# Mutating a nanobody against the sensory transduction protein LytR

The starting design is a 121-residue nanobody (VHH) that rests all three of its CDR loops on LytR from Eubacteriales, possibly a single domain of that protein.

Target sequence: MRKLAVQINNNYAFINPQNIILITRKDRKSVIYSVSKTYSVNESLGRLEQLLDNVSFFRCHKGYIVNVEMVAEFTPYGNKTYLVTLMNTNETALITIDKAKEFRQKYCLE

Starting design: QVQLVESGGGLVQAGGSLRLSCAASGFTFSKVNMHWYRQAPGKEREWVAAIYGRGGSLHYADSVKGRFTISRDNAKNTVYLQMNSLKPEDTAVYYCNVKLWYLDLTSREYWGQGTQVTVSA

Co-folded model of the target and the binder:
């Protein structure tokens, strides 16, 4: 996968997608957690979802995109939601029951 | 049952080439990402290369870029690592690896037995 070009204020950064762990929203910015650095970028989650490979990255929740290679566990969490734990970070994500159905269809053995 | 079987290792002079194979069975091979790792004596296992199931994206550690090529043959359920311009520091046991997701949303990681690559000066 080619490097992801993102806008940080008025400048561009180029991120190796392999290093991305998860992406979420904070303070009207998208926050990209990677293995060594965190980026706060202008692009929306929807735009980042379009720019990223749709096999390696999964929009698991309206507020989260995860790198599937970095997903460690899904743990039942409240009503109709799973907590997503990820490798190499203490950050977590959420996946809805409907998105979990998509995950099963796309990534799980039958 | 899931099995990964590496082959193709051996002794080679520096500057030489080897092609490693990993035969996979017990799962739907074409959908999953496959990895090569290596472990030199006294060192931690390190990631070498990956090939993604869909789209076939290729990924390499910086130490092997330009010298190693990962590929797959879905008809043979086999992943390959072509290693060119070998150096003594490439000496290691090379392992094939896969992480599989199951319908209960659990995963399990599988490793082959490894194949020894020795690069003489």
């Amino acid at each position: 996968m080619r490097k992801l070009a993102v806008q940080i204020n008025n400048n561009y950064a180029f991120i190796n997608p392999q290093n991305i762990i998860l992406i979420t929203r904070k303070d009207r910015k998208s926050v990209i957690y990677s293995v060594s650095k965190t980026y706060s970028v202008n692009e929306s989650l929807g735009r980042l979802e379009q720019l990223l490979d749709n096999v390696s990255f999964f929009r698991c929740h309206k507020g989260y995109i995860v790198n599937v290679e970095m997903v460690a566990e899904f743990t039942p969490y409240g009503n109709k939601t799973y907590l997503v734990t990820l490798m190499n970070t203490n950050e977590t994500a959420l996946i809805t029951i409907d998105k979990a159905k998509e995950f099963r269809q796309k990534y799980c053995l039958e | 049952q899931v099995q990964l079987v590496e082959s193709g290792g051996g002794l080679v002079q520096a500057g030489g080439s080897l092609r490693l194979s990993c035969a996979a069975s017990g799962f739907t091979f074409s959908k999953v990402n496959m990895h090569w790792y290596r472990q030199a004596p006294g060192k931690e296992r390190e990631w070498v290369a990956a090939i993604y199931g869909r789209g076939g994206s290729l990924h390499y550690a910086d130490s092997v870029k330009g010298r190693f090529t990962i590929s797959r043959d879905n008809a043979k359920n086999t992943v390959y690592l072509q290693m060119n311009s070998l150096k003594p520091e490439d000496t290691a046991v090379y392992y094939c690896n896969v992480k599989l997701w199951y319908l209960d949303l659990t995963s399990r990681e599988y490793w082959g037995q490894g194949t020894q690559v020795t690069v003489s000066a």

Numbering runs sequentially along each chain and follows no antibody scheme. CDR1 hydrogen-bonds to target E69 through N33 and H35. CDR2 lies against target V55 and S56, with its H59 bonding to target Q18. CDR3 sets W101 and L105 against a largely nonpolar patch around target F74 and F103.

All structures and binding effects here are computed, and none has been measured. Each step mutates the current lead, the best design so far, and its mutations are kept only if the variant comes out ahead.

## Step 1: L103->Y and L105->W

Problem: Binder L103 touches target R104 and E110, its backbone bonding to R104, while L105 lies against target F74, Y82, F103 and R104. What happens when both become aromatic?

Solution: Predicted affinity falls sharply, and the model cannot place the nanobody with confidence. The rings may crowd the interface, but neither can be blamed individually.

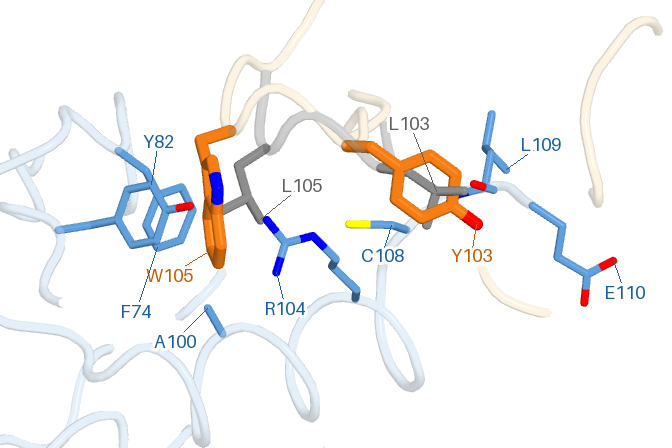
L103->Y and L105->W, overlaid on the earlier pose near target F74, Y82 and R104, with old side chains gray, new ones orange and target residues blue. In every panel, a dashed line is a polar contact in that particular model; the text follows the consensus of the predictions, so the two can differ.

## Step 2: L105->G

Problem: What follows if binder L105 gives up the side chain that meets target F74, Y82, F103 and R104?

Solution: The modelled interaction gets much weaker, with no reliable pose. Glycine probably leaves the aromatic patch uncovered and loosens the loop.

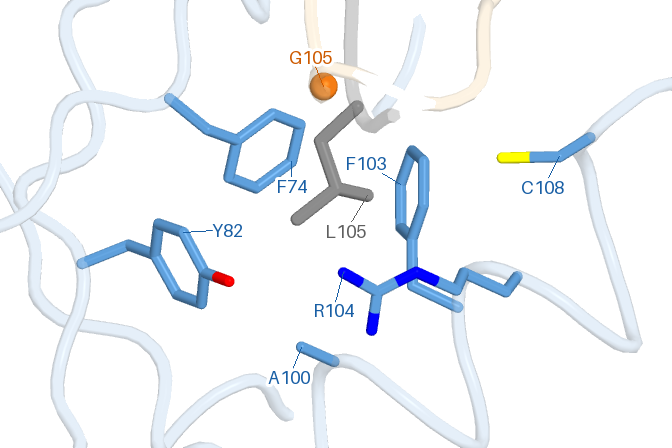
L105->G, overlaid on the earlier pose beside target F74, Y82 and F103.

## Step 3: K99->R and L103->R

Problem: Binder K99 hydrogen-bonds to the backbone of target V71, and L103 sits by target R104 and E110. How do arginines fare here?

Solution: The variant comes out far behind in the prediction, its placement uncertain. Arginine might disturb the bond at 99 or be repelled by target R104 at 103; this pair cannot separate the two.

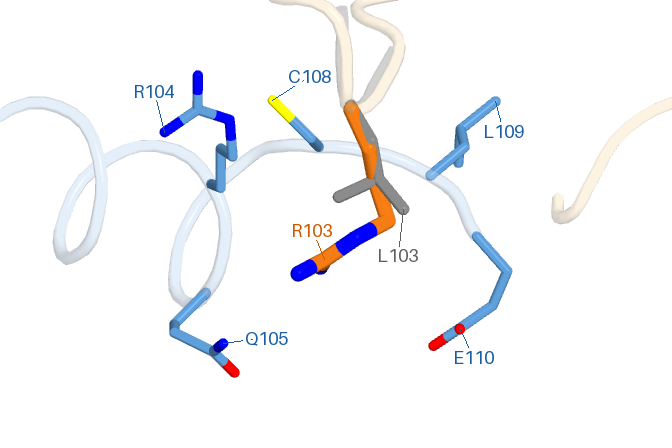
L103->R near target R104, L109 and E110.

## Step 4: Y52->R

Problem: Binder Y52 rests on target S56 and E69. What does a positive charge do beside that glutamate?

Solution: Predicted binding is greatly reduced, and no dependable pose emerges. A salt bridge is conceivable, but flexible arginine may be a poor substitute for the ring's flat packing surface.

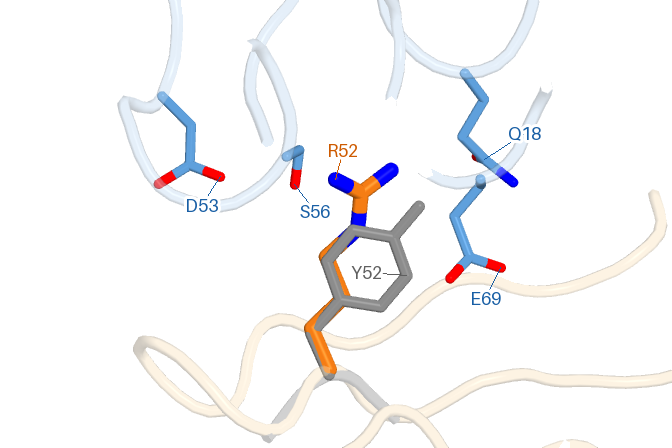
Y52->R, overlaid on the earlier pose near target S56 and E69.

## Step 5: K99->Y and Y102->H

Problem: Binder K99 bonds to the backbone of target V71, and Y102 leans on target L109. What comes of changing both?

Solution: By the model, the variant is far less likely to bind and has no settled position. Losing lysine's slender hydrogen-bond donor may matter, though histidine could also contribute.

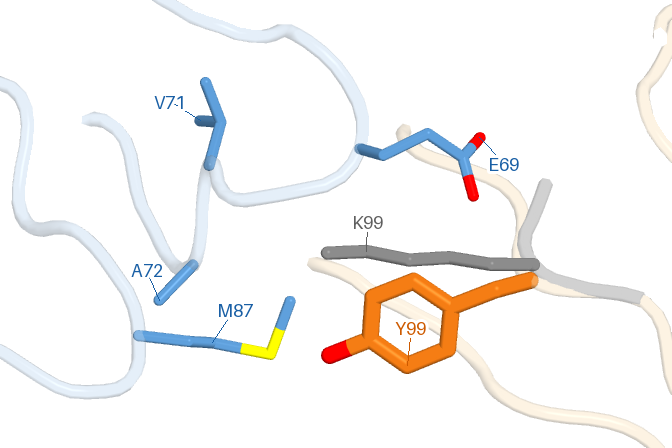
K99->Y, overlaid on the earlier pose near target E69, V71 and A72.

## Step 6: S57->F

Problem: Binder S57 only grazes target M1. What does a large nonpolar ring do in its place?

Solution: Predicted affinity rises, and the variant becomes the current lead. F57 packs against target D53 and V55, probably burying loop surface that serine is too short to cover.

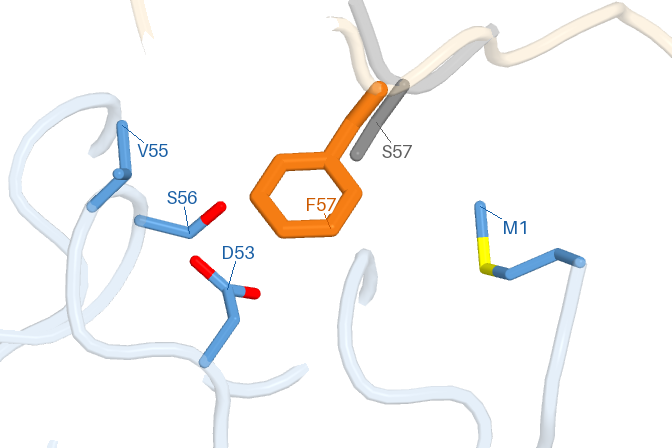
S57->F with target M1, D53, V55 and S56.

## Step 7: N33->A and G55->V

Problem: Binder N33 hydrogen-bonds to target E69, and binder G55 brushes target V55. How do nonpolar replacements compare?

Solution: The modelled interaction weakens greatly, leaving the pose in doubt. Alanine cannot make the side-chain bond, and valine may strain a turn suited to glycine. Either could be responsible.

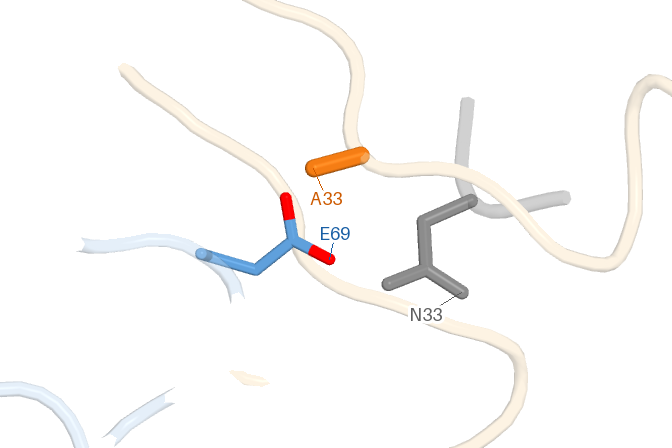
N33->A beside target E69.

## Step 8: Y102->E

Problem: Binder Y102 lies against target L109. What is the effect of an acid here?

Solution: Predicted affinity drops steeply, and no convincing complex forms. A charged carboxylate is probably a poor neighbour for leucine, and nearby target E110 may repel it.

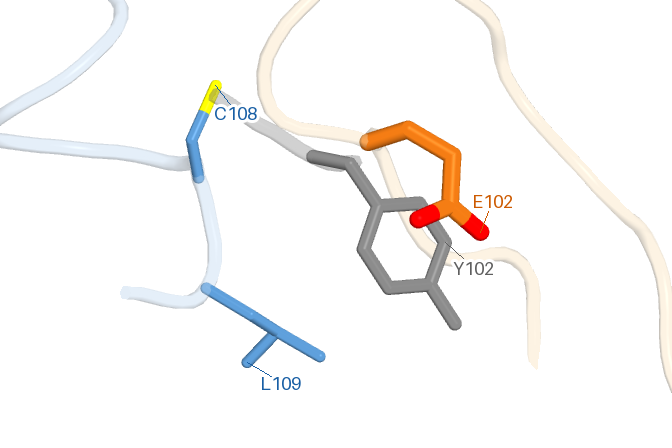
Y102->E, overlaid on the earlier pose beside target C108 and L109.

## Step 9: L100->I and L105->F

Problem: Binder L100 touches target L109, and L105 covers the patch around target F74 and F103. What if both stay hydrophobic but change shape?

Solution: This variant finishes far behind in the prediction, without a trustworthy pose. Hydrophobicity alone seems insufficient: the shape of one or both leucines appears to matter.

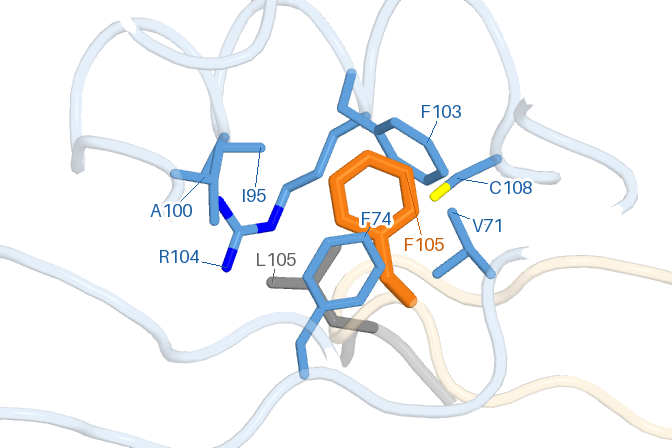
L105->F, overlaid on the earlier pose near target F74, F103 and R104.

## Step 10: F57->K and W101->F

Problem: Binder F57 contacts target D53 and V55. W101 nestles against target V71, F74, F103 and C108, and shares a backbone hydrogen bond with target L109. How do lysine and a smaller ring perform?

Solution: Predicted binding is much reduced, and the placement is unreliable. Phenylalanine may underfill tryptophan's site, while lysine gives up the ring at 57; their shares are unknown.

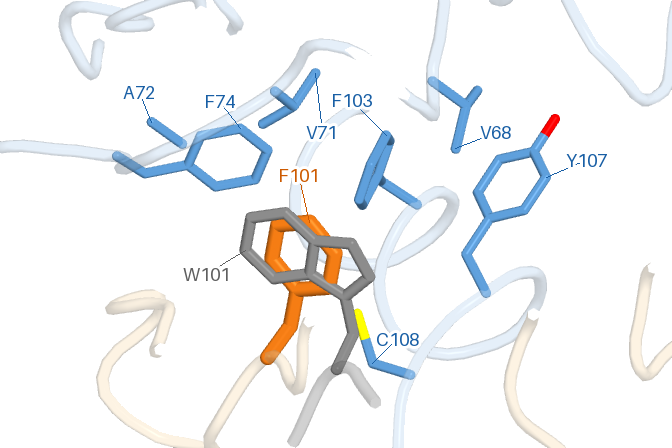
W101->F among target V71, F74, F103 and C108.

## Step 11: R54->E and L58->I

Problem: Binder R54 rests on target V55, while L58 makes no lasting target contact. What follows from a charge reversal plus a leucine isomer?

Solution: The pair comes out ahead in the prediction, and both mutations join the current lead. E54 still touches target V55, I58 stays off the target, and binder Y102 loses its contact with target L109. These contacts neither explain the gain nor show which mutation supplies it.

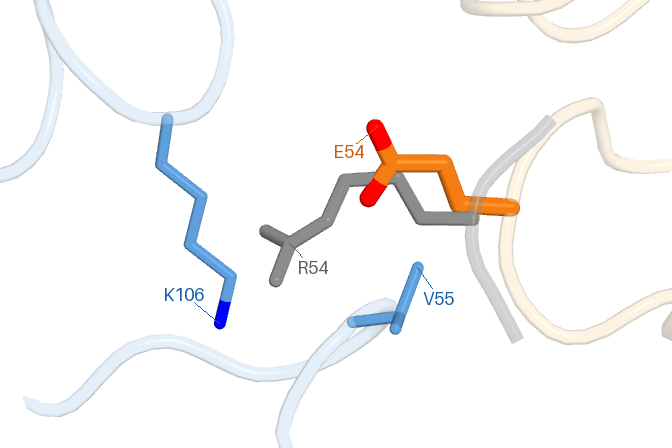
R54->E with target V55 and K106.

## Step 12: L105->G

Problem: Binder L105 still meets target F74, Y82, F103 and R104. How does glycine fare now that CDR2 has changed?

Solution: Again predicted affinity falls sharply, with no secure pose. The CDR2 changes apparently cannot replace this leucine's packing.

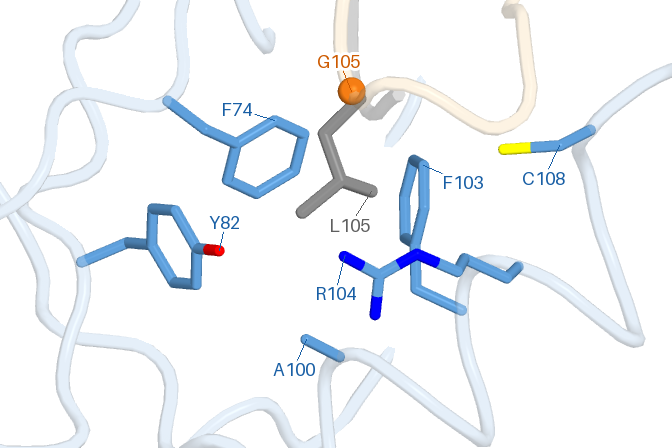
L105->G, overlaid on the earlier pose near target F74, Y82 and R104.

## Step 13: L100->Y

Problem: Binder L100 sits against target L109. What does tyrosine make of this leucine-to-leucine contact?

Solution: The model finds binding far less likely and cannot settle on a pose. The longer, rigid ring may not fit the space leucine occupies.

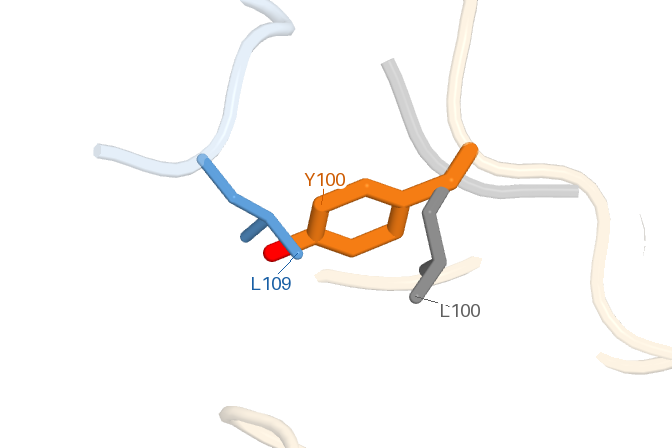
L100->Y, overlaid on the earlier pose beside target L109.

## Step 14: E54->Y

Problem: Binder E54 contacts target V55. How does an aromatic side chain compare?

Solution: The modelled interaction gets weaker. Y54 still packs on target V55, so the contacts offer no explanation, although glutamate is preferred to tyrosine here.

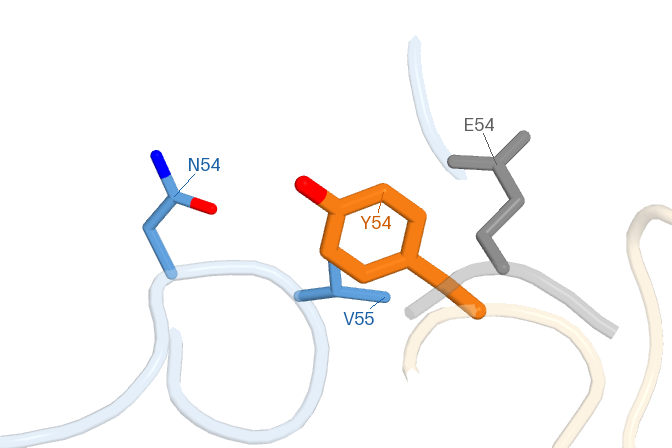
E54->Y with target N54 and V55.

## Step 15: F27->L and N33->E

Problem: Binder F27 just reaches target L109, and N33 packs and hydrogen-bonds with target E69. What do leucine and glutamate bring?

Solution: Predicted binding is greatly reduced, and the pose is uncertain. Glutamate would face a like charge on target E69, a plausible cause, though F27 may also support the shape of CDR1.

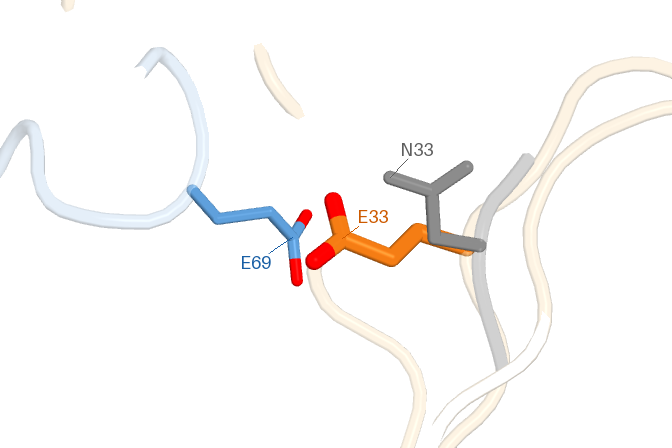
N33->E, overlaid on the earlier pose beside target E69.

## Step 16: S107->I

Problem: Binder S107 makes only glancing contact with target A72. What does a larger hydrophobic residue do there?

Solution: Predicted affinity falls a long way, with no reliable placement. So slight a contact explains little; perhaps branched isoleucine distorts CDR3.

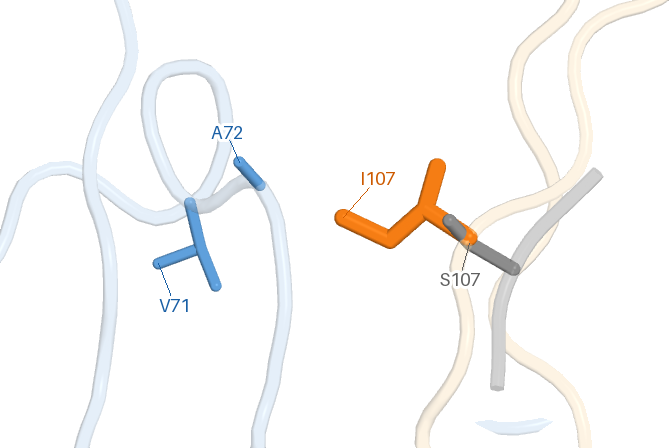
S107->I, overlaid on the earlier pose near target V71 and A72.

## Step 17: N33->Y

Problem: Binder N33 packs and bonds with target E69. What changes with tyrosine, which can also donate a hydrogen bond?

Solution: The variant lands far behind in the prediction. Y33 leaves target E69 to pack on target V55 and bond to target S56. Binder W47 gains contact with target Q18, but Y52 loses target S56 and E69, and F57 loses a contact it has been making with target M1. The ring seems to rearrange the interface at greater cost than benefit.

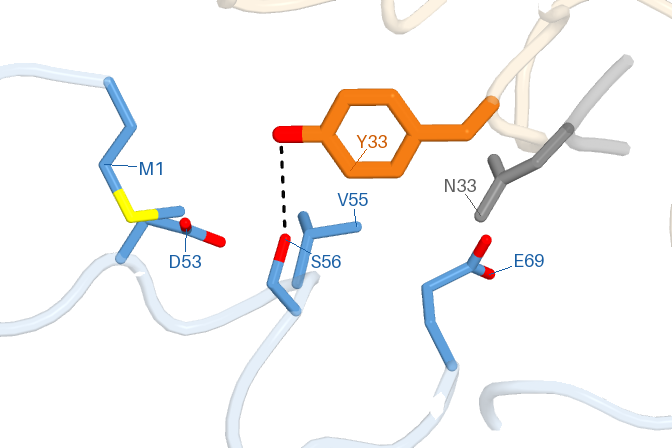
N33->Y with target V55, S56 and E69.

## Step 18: L103->Q

Problem: Binder L103 packs on target E110, and its backbone bonds to target R104. How does a neutral, polar side chain fare?

Solution: Predicted binding is improved, making this the current lead. Q103 keeps both interactions and adds a hydrogen bond to the backbone of target L109. Elsewhere, binder F57 picks up target V55 again, while Y52 loses target E69. The amide probably suits this polar edge by pairing with backbone that leucine's side chain cannot bond to.

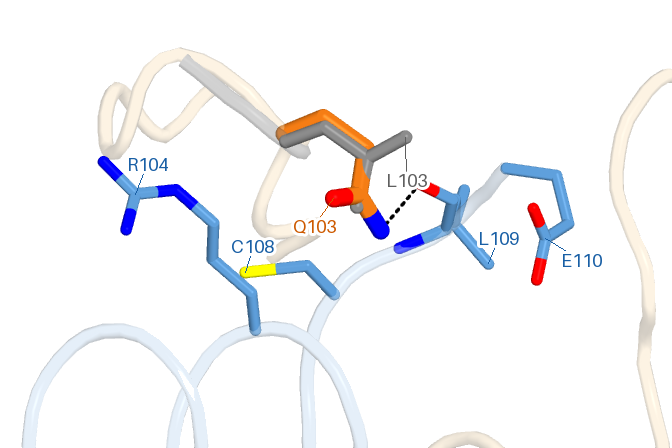
L103->Q with target R104, L109 and E110.

## Step 19: L100->I and L105->P

Problem: Binder L100 touches target L109, and L105 lies on target F74, Y82, F103 and R104. What results from isoleucine and proline?

Solution: The modelled interaction becomes far weaker, and no credible pose remains. Proline shortens the side chain and constrains the backbone, a likely cost, but isoleucine's part is untested on its own.

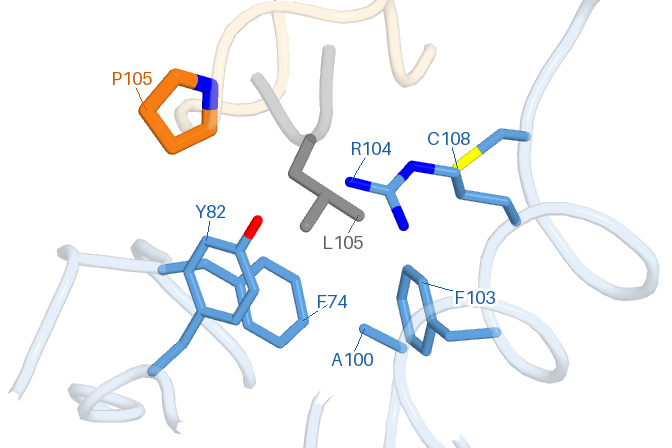
L105->P, overlaid on the earlier pose near target F74, Y82 and F103.

## The design with R54->E, S57->F, L58->I and L103->Q

The best design overall is the lead from step 18. It carries these four mutations, has a confidently modelled interface and comes out far ahead of the start in the prediction.

Final design: QVQLVESGGGLVQAGGSLRLSCAASGFTFSKVNMHWYRQAPGKEREWVAAIYGEGGFIHYADSVKGRFTISRDNAKNTVYLQMNSLKPEDTAVYYCNVKLWYQDLTSREYWGQGTQVTVSA

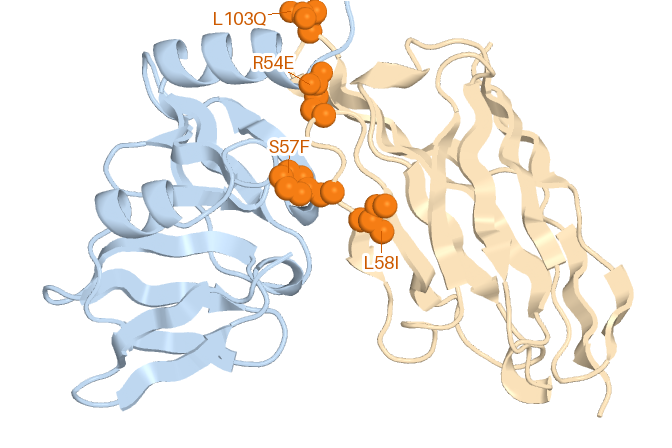
The whole final complex, with the target pale blue, the binder pale orange and side chains that differ from the start as orange spheres.

## What LytR wants from a binder

The predictions favor a closely fitted hydrophobic centre in CDR3: binder W101 and L105 on the patch around target F74 and F103, and L100 against target L109. Of these, L105 and L100 are supported by single mutations, while W101 changes only in a pair.

Around that centre, they favor keeping hydrogen-bond donors: binder N33 and H35 for target E69, H59 for target Q18, and K99 for the backbone of target V71. Neutral, polar Q103 adds a bond to the backbone of target L109. Along the target loop from D53 to S56, they favor aromatic rings at binder 52 and 57, and glutamate over tyrosine at 54.

The predictions argue against stripping the side chain from binder 105, adding bulk at 33, 100 or 107, and replacing Y52 with arginine or Y102 with glutamate. The gains come from the rim of the interface, with its centre left intact.